Designing a minibinder for an Actinomycetes DNA-binding protein

A lone tyrosine stood among the many arginines and leucines of the binding site on this target, a DNA-binding protein from Actinomycetes.

The target sequence, possibly a single domain: MRVLDALRDAPTGPHGSLERSAAHALNEQRRAVLVTDFVGGALSTAEVQAQLGYASPQAVHRLRTRKRLVGAPVGNKTWFPVWQFDGGRLRADLPRILELLARYTDDAIAADRIMRLQHEELGGISIADALDNPTTAAAAWRALTALGA

The starting binder, a helical protein of 92 residues: SLEELLAQLYILIQIVAAHAKNENSKKQAKKMKKIFEEIVKEAEKGNKKSAKKIKSLAQKFLVKLLQIDVKPDRPASDAKLFLLDTFLKIAQ

The predicted pose of the binder on its target:
């Protein structure tokens, strides 16, 4: 029997209560891995404040509220992916990056996955890393734009 | 196993489709589902030609996925995130 045929014959959604419980457990495990990876590549509000030289954490939160910085709450802290920063300041090209990402998702963890996954067409580096290198930056912009094609 | 992965992805696709916010998102979800069916067929072949086709189909899958707005619901947003992560890896 072909796998696709078996999937089509199944009822919509998870099968039975045990299978639904197993699907939930797997989804929680997947979420934990992605959230841990997100935090591992991010700065807390306090770290962003310190890096940018801001007088208060409210200045950082205003950037997030105004969509000038992406971040997500995890636990009792808010975390901001590190690729948004360049030498103690926000990247000069961050508004364009965030404009493109906003066309695709409003989820900061999803935006981080887009920016950090490695691409063979970029020589095995991420869009975020490729944007920092003049020899790969044009290809990185094309890769980011192509997701929205 | 491959069969288990494909079954899990199918469940996630069904969750996203069931929570599509508007008519355009429902249309894109149907197209996304058809692209997944092509990916399953290519995965069942299992040759080197299929790997290239699967990468190309995964890119098309991502374009449709990113056009689907889901209702504000944790299981739906998680399903979209998991599909995004998985297919970004496949499309590499």
């Amino acid at each position: 029997m072909r796998v696709l045929d078996a999937l089509r014959d199944a009822p919509t959604g998870p099968h039975g209560s045990l299978e639904r419980s197993a699907a939930h457990a797997l989804n929680e495990q997947r979420r934990a891995v992605l959230v841990t990876d997100f935090v591992g590549g991010a700065l807390s509000t306090a770290e962003v404040q310190a890096q940018l030289g801001y007088a208060s954490p409210q200045a950082v939160h205003r950037l997030r509220t105004r969509k000038r910085l992406v971040g997500a709450p995890v636990g009792n802290k808010t975390w901001f992916p590190v690729w948004q920063f360049d030498g103690g300041r926000l990247r000069a090209d961050l508004p364009r990056i965030l404009e493109l990402l906003a066309r695709y998702t409003d989820d900061a963890i999803a935006a981080d996955r887009i920016m950090r996954l490695q691409h063979e067409e970029l020589g095995g580096i991420s869009i975020a890393d490729a944007l920092d290198n003049p020899t790969t930056a044009a290809a990185a912009w094309r890769a980011l734009t192509a997701l929205g094609a | 196993s491959l069969e288990e992965l494909l079954a899990q992805l199918y469940i996630l696709i069904q969750i996203v489709a069931a929570h599509a916010k508007n008519e355009n998102s429902k249309k894109q979800a149907k197209k996304m589902k058809k692209i997944f069916e092509e990916i399953v067929k290519e995965a069942e072949k299992g040759n080197k030609k299929s790997a290239k086709k699967i990468k190309s189909l995964a890119q098309k899958f991502l374009v449709k996925l990113l056009q689907i707005d889901v209702k504000p619901d944790r299981p739906a947003s998680d399903a979209k995130l998991f599909l995004l992560d998985t297919f970004l890896k496949i499309a590499q």

Every structure and outcome here was predicted, and none was measured. Each trial made one substitution in the binder and was compared with the reference, the best design up to that point.

1. The substitution p.Leu84Lys replaced a helix 4 leucine that lay against the target's Ala110 and Ile114. It was predicted to diminish binding greatly, and no reliable complex emerged. A charge was probably unwelcome on this nonpolar patch.

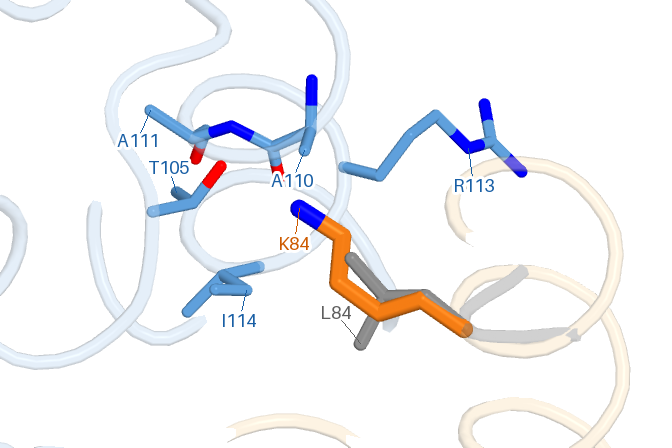
The p.Leu84Lys variant laid onto the reference pose near target Ala110 and Ile114, with the old side chain gray, the new one orange and target residues blue. Dashes in these pictures mark polar contacts in a single prediction; the text follows the consensus of the predictions, so the two can differ.

2. Also on helix 4, p.Phe82Trp enlarged a ring nestled among the target's Asn27, Arg30, Arg31 and Leu34. The variant was a far poorer predicted binder and could not be placed with confidence. The indole may have been too bulky for the space.

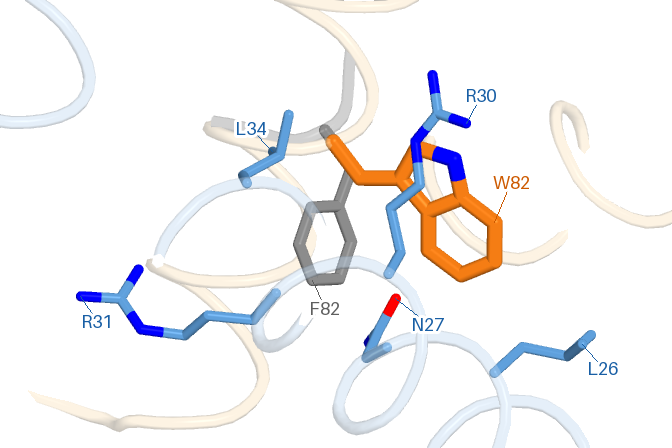
The p.Phe82Trp substitution among target Asn27, Arg30, Arg31 and Leu34.

3. With p.Phe82Asp, the same ring beside target Arg30 and Arg31 gave way to a small acid. Predicted binding was much worse, and the binding mode became uncertain. An opposite charge apparently could not replace a ring fitted against Leu34 and the arginines' carbon chains.

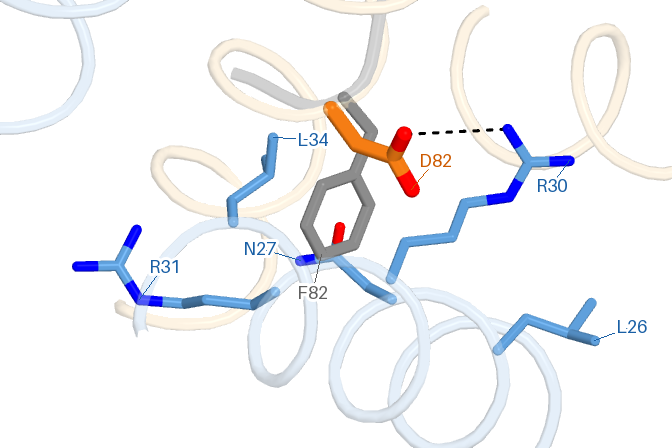
The p.Phe82Asp substitution beside target Arg30, Arg31 and Leu34.

4. On helix 2, p.Glu44Met removed a glutamate that formed a salt bridge with target Arg2 and a hydrogen bond to the backbone of Val3. The design was predicted to bind more weakly. Methionine rested on Val3, and binder Val63 met target Ala149, but this packing seemingly did not repay the lost polar bonds.

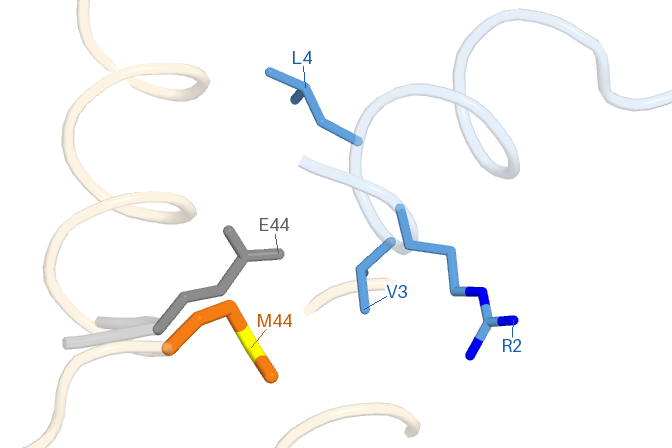
The p.Glu44Met substitution with target Arg2, Val3 and Leu4.

5. On helix 3, p.Val63Thr introduced a hydroxyl where valine only grazed the target's Ala146, Leu147 and Ala149. Predicted binding was essentially unchanged, and the reference stayed. Threonine also made little contact, which may explain the tolerance. Elsewhere, target Arg30 traded its bond with binder Gln8 for bonds with Asp85 and Thr86.

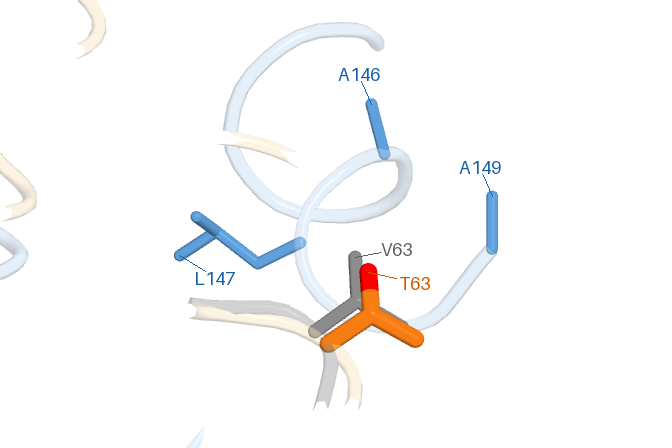
The p.Val63Thr substitution near target Ala146, Leu147 and Ala149.

6. Next, p.Arg74Ser shortened a helix 4 arginine that leaned on target Arg31 despite their shared positive charge. It was far inferior by the score, with no dependable pose. Arginines can stack on one another, and that packing may have outweighed the repulsion.

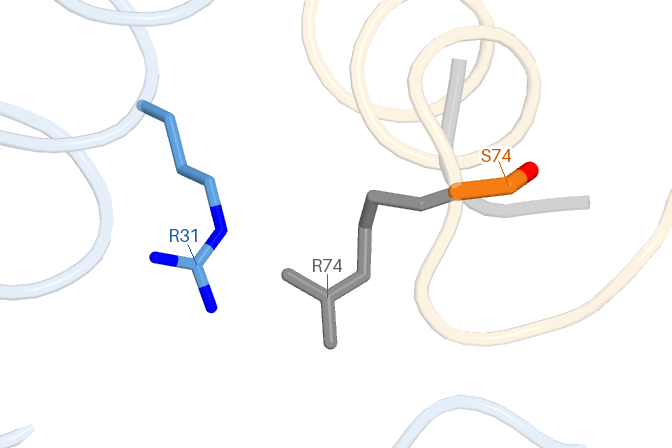
The p.Arg74Ser substitution opposite target Arg31.

7. The substitution p.Asp85Glu lengthened a helix 4 acid that touched target Leu34 and formed a salt bridge with Arg113. It was predicted to bind worse. Both contacts survived and binder Ile11 reached target Glu19, but binder Leu66 and Leu88 lost their packing with target Leu147 and Arg113, respectively. The extra carbon may have nudged the binder out of position.

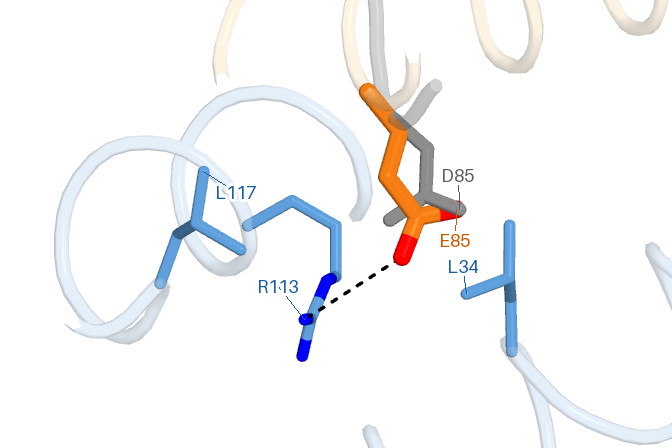
The p.Asp85Glu substitution with target Leu34, Arg113 and Leu117.

8. In helix 3, p.Leu66Phe put a ring where leucine met the target's Tyr104 and Leu147. This was predicted to boost binding greatly, and the variant became the reference. Phenylalanine kept both partners, while binder Gln59 gained hydrogen bonds to the backbone of target Ala146 and Leu147. The broader, flat side chain probably fitted better against the tyrosine and steadied the target's C-terminal tail.

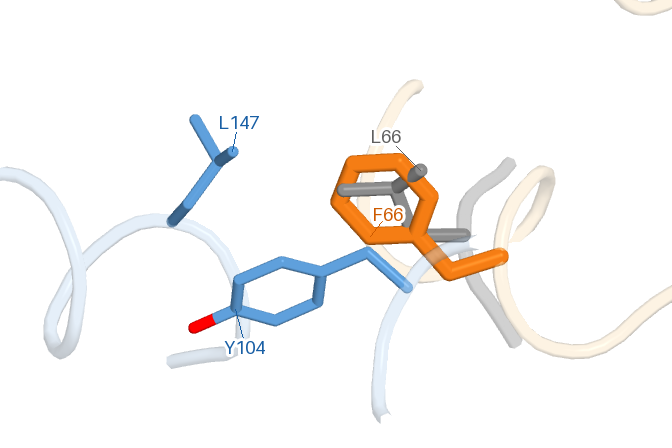
The p.Leu66Phe substitution against target Tyr104 and Leu147.

9. On helix 1, p.Gln14Leu replaced a glutamine resting on target Thr12. The result was a poorer predicted binder. Leucine scarcely reached the threonine, suggesting that its shorter, branched shape suited this spot less well.

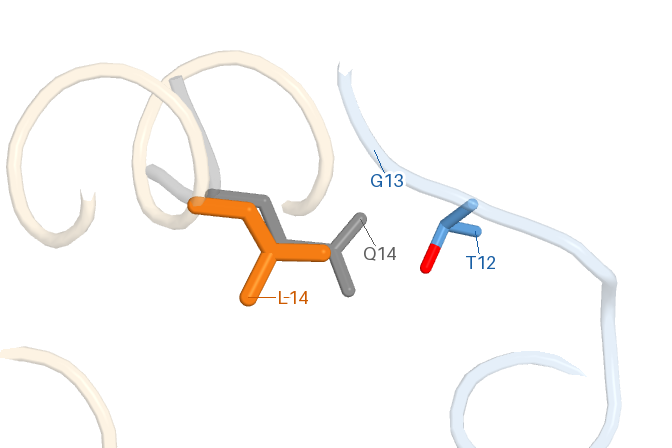
The p.Gln14Leu substitution near target Thr12 and Gly13.

10. With p.Asp85Ser, the acid that touched target Leu34 and paired with Arg113 became neutral. The variant was predicted to bind far more weakly. Serine contacted both and hydrogen-bonded to Arg113, but the salt bridge was gone, as were binder Gln59's two bonds to the tail. Taken with the glutamate result, this suggested that both charge and length mattered.

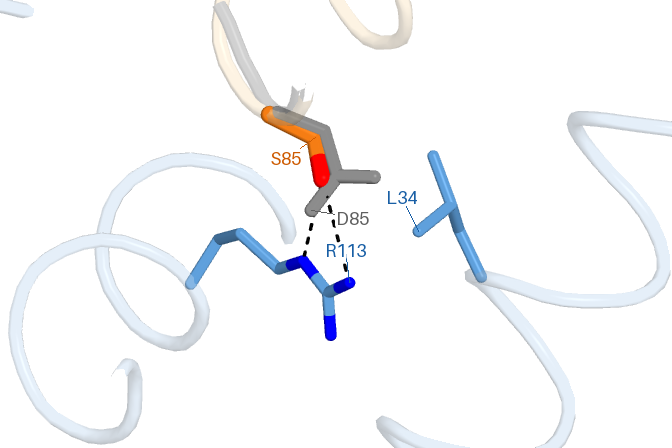
The p.Asp85Ser substitution beside target Leu34 and Arg113.

11. The substitution p.Gln59Pro changed the helix 3 glutamine bonded to the backbone of target Ala146 and Leu147. Predicted binding diminished sharply, and no trustworthy complex was found. Proline cannot donate those hydrogen bonds and probably distorted the helix too.

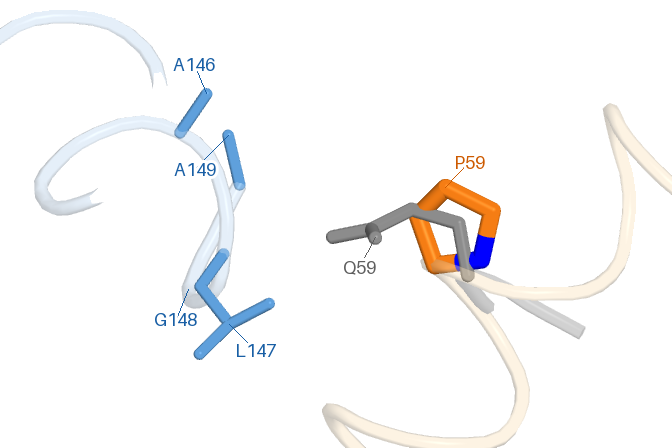
The p.Gln59Pro variant laid onto the reference pose beside target Ala146 to Ala149.

12. At the same position, p.Gln59Phe exchanged the tail-binding amide for an aromatic ring. By the score, it was much inferior. Phenylalanine lay against target Ala146 and Leu147 without hydrogen bonds, suggesting that this stretch of backbone preferred a polar partner.

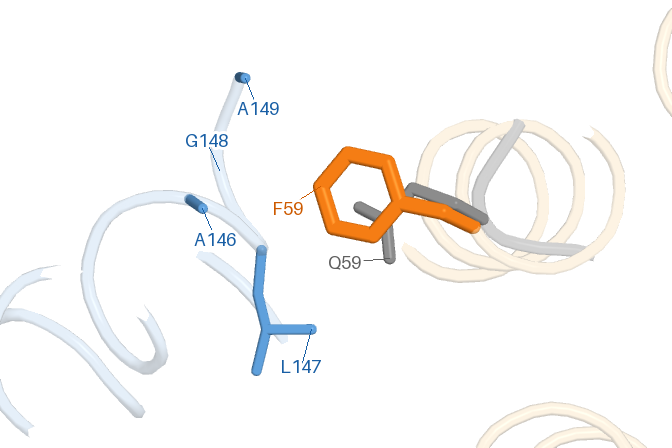
The p.Gln59Phe substitution beside target Ala146 to Ala149.

13. Then p.Phe66Trp enlarged the ring touching target Tyr104 and Leu147. The design was predicted to bind much worse. Tryptophan kept both contacts and added target Gly148, while binder Gln59 lost its bond to target Ala146. The position seemed to have an optimal size, which tryptophan exceeded.

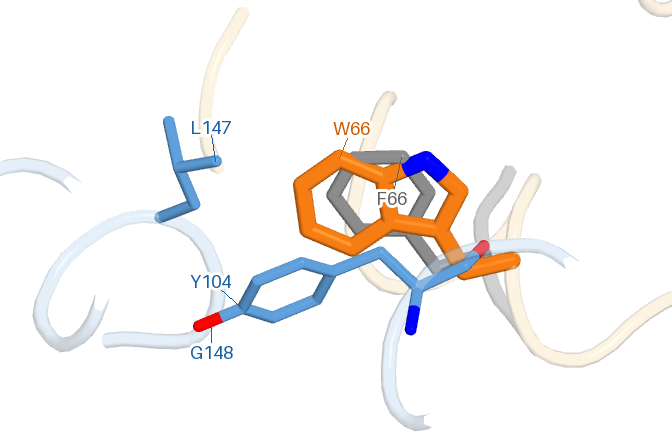
The p.Phe66Trp substitution with target Tyr104, Leu147 and Gly148.

14. Back on helix 4, p.Leu84Phe added bulk to a leucine that now rested on target Ala110 alone. This gave a far poorer predicted binder with no well-defined placement. Since lysine had also fared badly, the spot probably required modest size as well as nonpolar character.

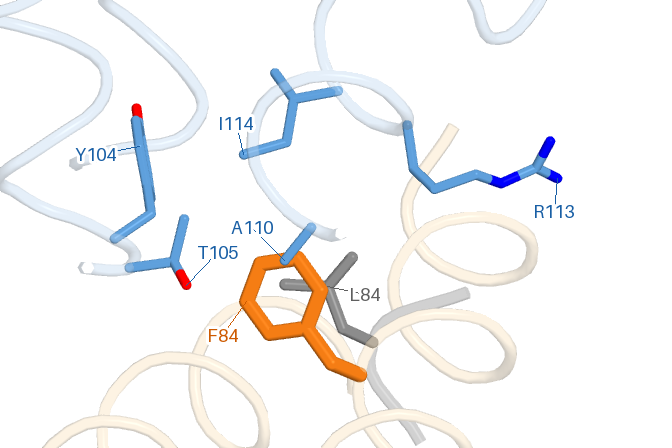
The p.Leu84Phe substitution near target Tyr104, Ala110 and Ile114.

15. At the binder's C-terminus, p.Gln92Arg replaced a glutamine lying against target Leu117. Predicted binding stayed about level, and the substitution was not kept. Arginine held the same contact, while binder Lys89 took over from Leu88 in touching Leu117. Either long side chain apparently served at this loop position.

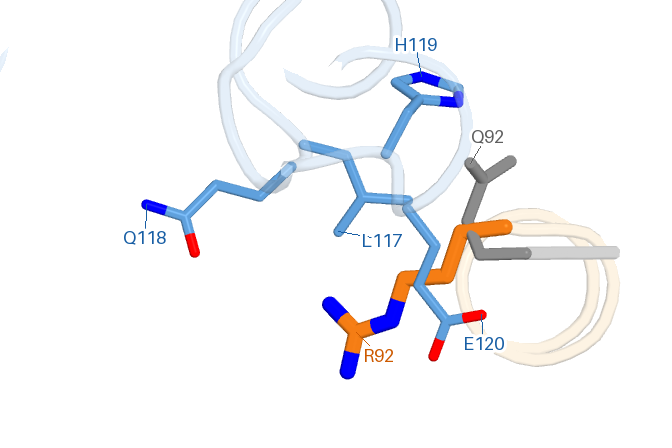
The p.Gln92Arg substitution alongside target Leu117 to Glu120.

16. The substitution p.Arg74Asp reversed the charge of the arginine leaning on target Arg31. It was predicted to bind much more weakly. Aspartate made no lasting target contact, and although binder Asp78 and Thr86 gained contacts, Gln8, Val40 and Glu44 lost some. Like serine, aspartate probably lacked the reach to lie along Arg31.

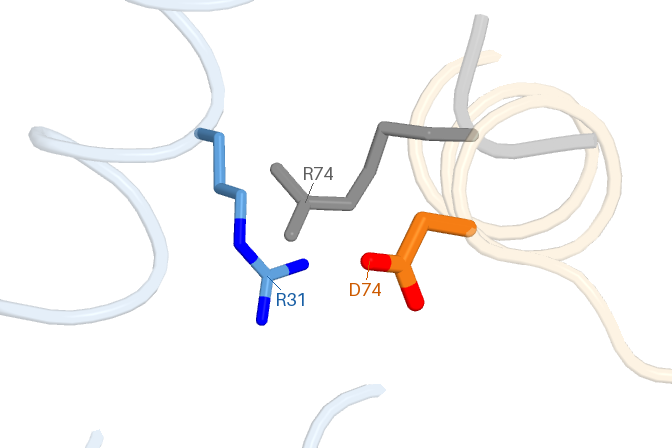
The p.Arg74Asp substitution opposite target Arg31.

17. On helix 3, p.Val63Ala trimmed a valine that now skimmed target Leu147, Gly148 and Ala149. The variant was predicted to bind more tightly and became the reference. Alanine settled against Gly148, and binder Gln59 gained a bond to that glycine's backbone while losing the one to Ala146. Binder Gln92 bonded to the backbone of target Gln118, whereas binder Val40 and Glu44 let go of target Val3. Unlike the valine-sized threonine, alanine may have given the tail room to approach.

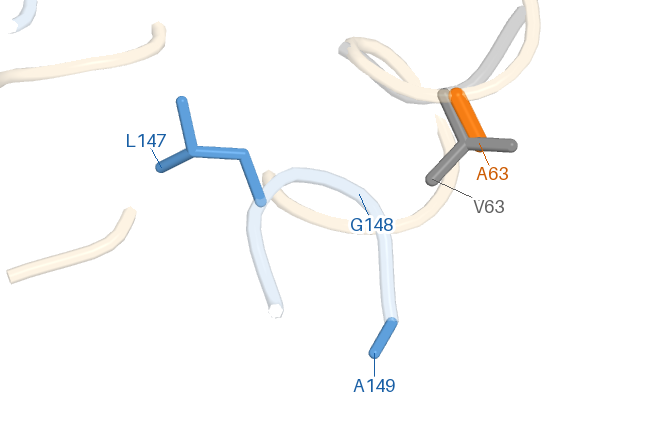
The p.Val63Ala substitution near target Leu147, Gly148 and Ala149.

The best design overall carried p.Val63Ala/p.Leu66Phe. It was predicted to bind far better than the start, with a confidently modelled interface.

Its sequence: SLEELLAQLYILIQIVAAHAKNENSKKQAKKMKKIFEEIVKEAEKGNKKSAKKIKSLAQKFLAKLFQIDVKPDRPASDAKLFLLDTFLKIAQ

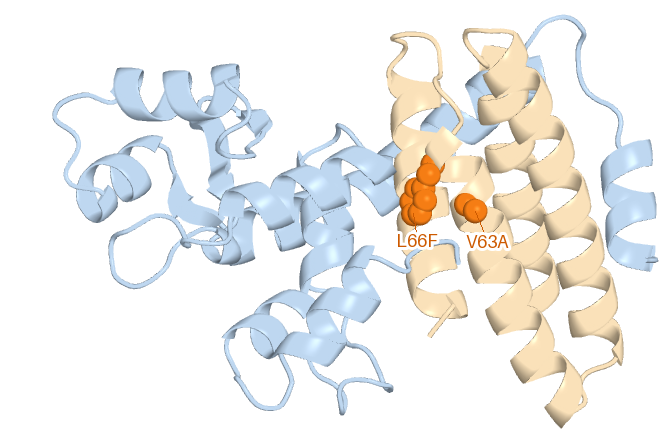
The final complex, with the target pale blue, the binder pale orange and the side chains of p.Val63Ala/p.Leu66Phe as orange spheres.

The predictions favored a closely fitted helix 4 on the binder. This meant phenylalanine at 82 among target Asn27, Arg30, Arg31 and Leu34, leucine at 84 against target Ala110, a short acid at 85 for target Arg113, and a long arginine at 74 along target Arg31. Binder Leu81 and Leu88 added packing and Asp78 added a salt bridge, though these three were never varied.

On helix 3, they favored phenylalanine at 66 for target Tyr104 and Leu147, a small side chain at 63, and glutamine at 59 to hydrogen-bond with the tail's backbone. On helix 2, glutamate at 44 was preferred to methionine beside the target's N-terminus. The predictions argued against oversized rings at binder positions 66, 82 and 84, a charge at 84, proline at 59, and nonpolar replacements at 14, 44 and 59. Although the site was rich in arginine, they also disfavored trading a well-packed side chain for a short acid.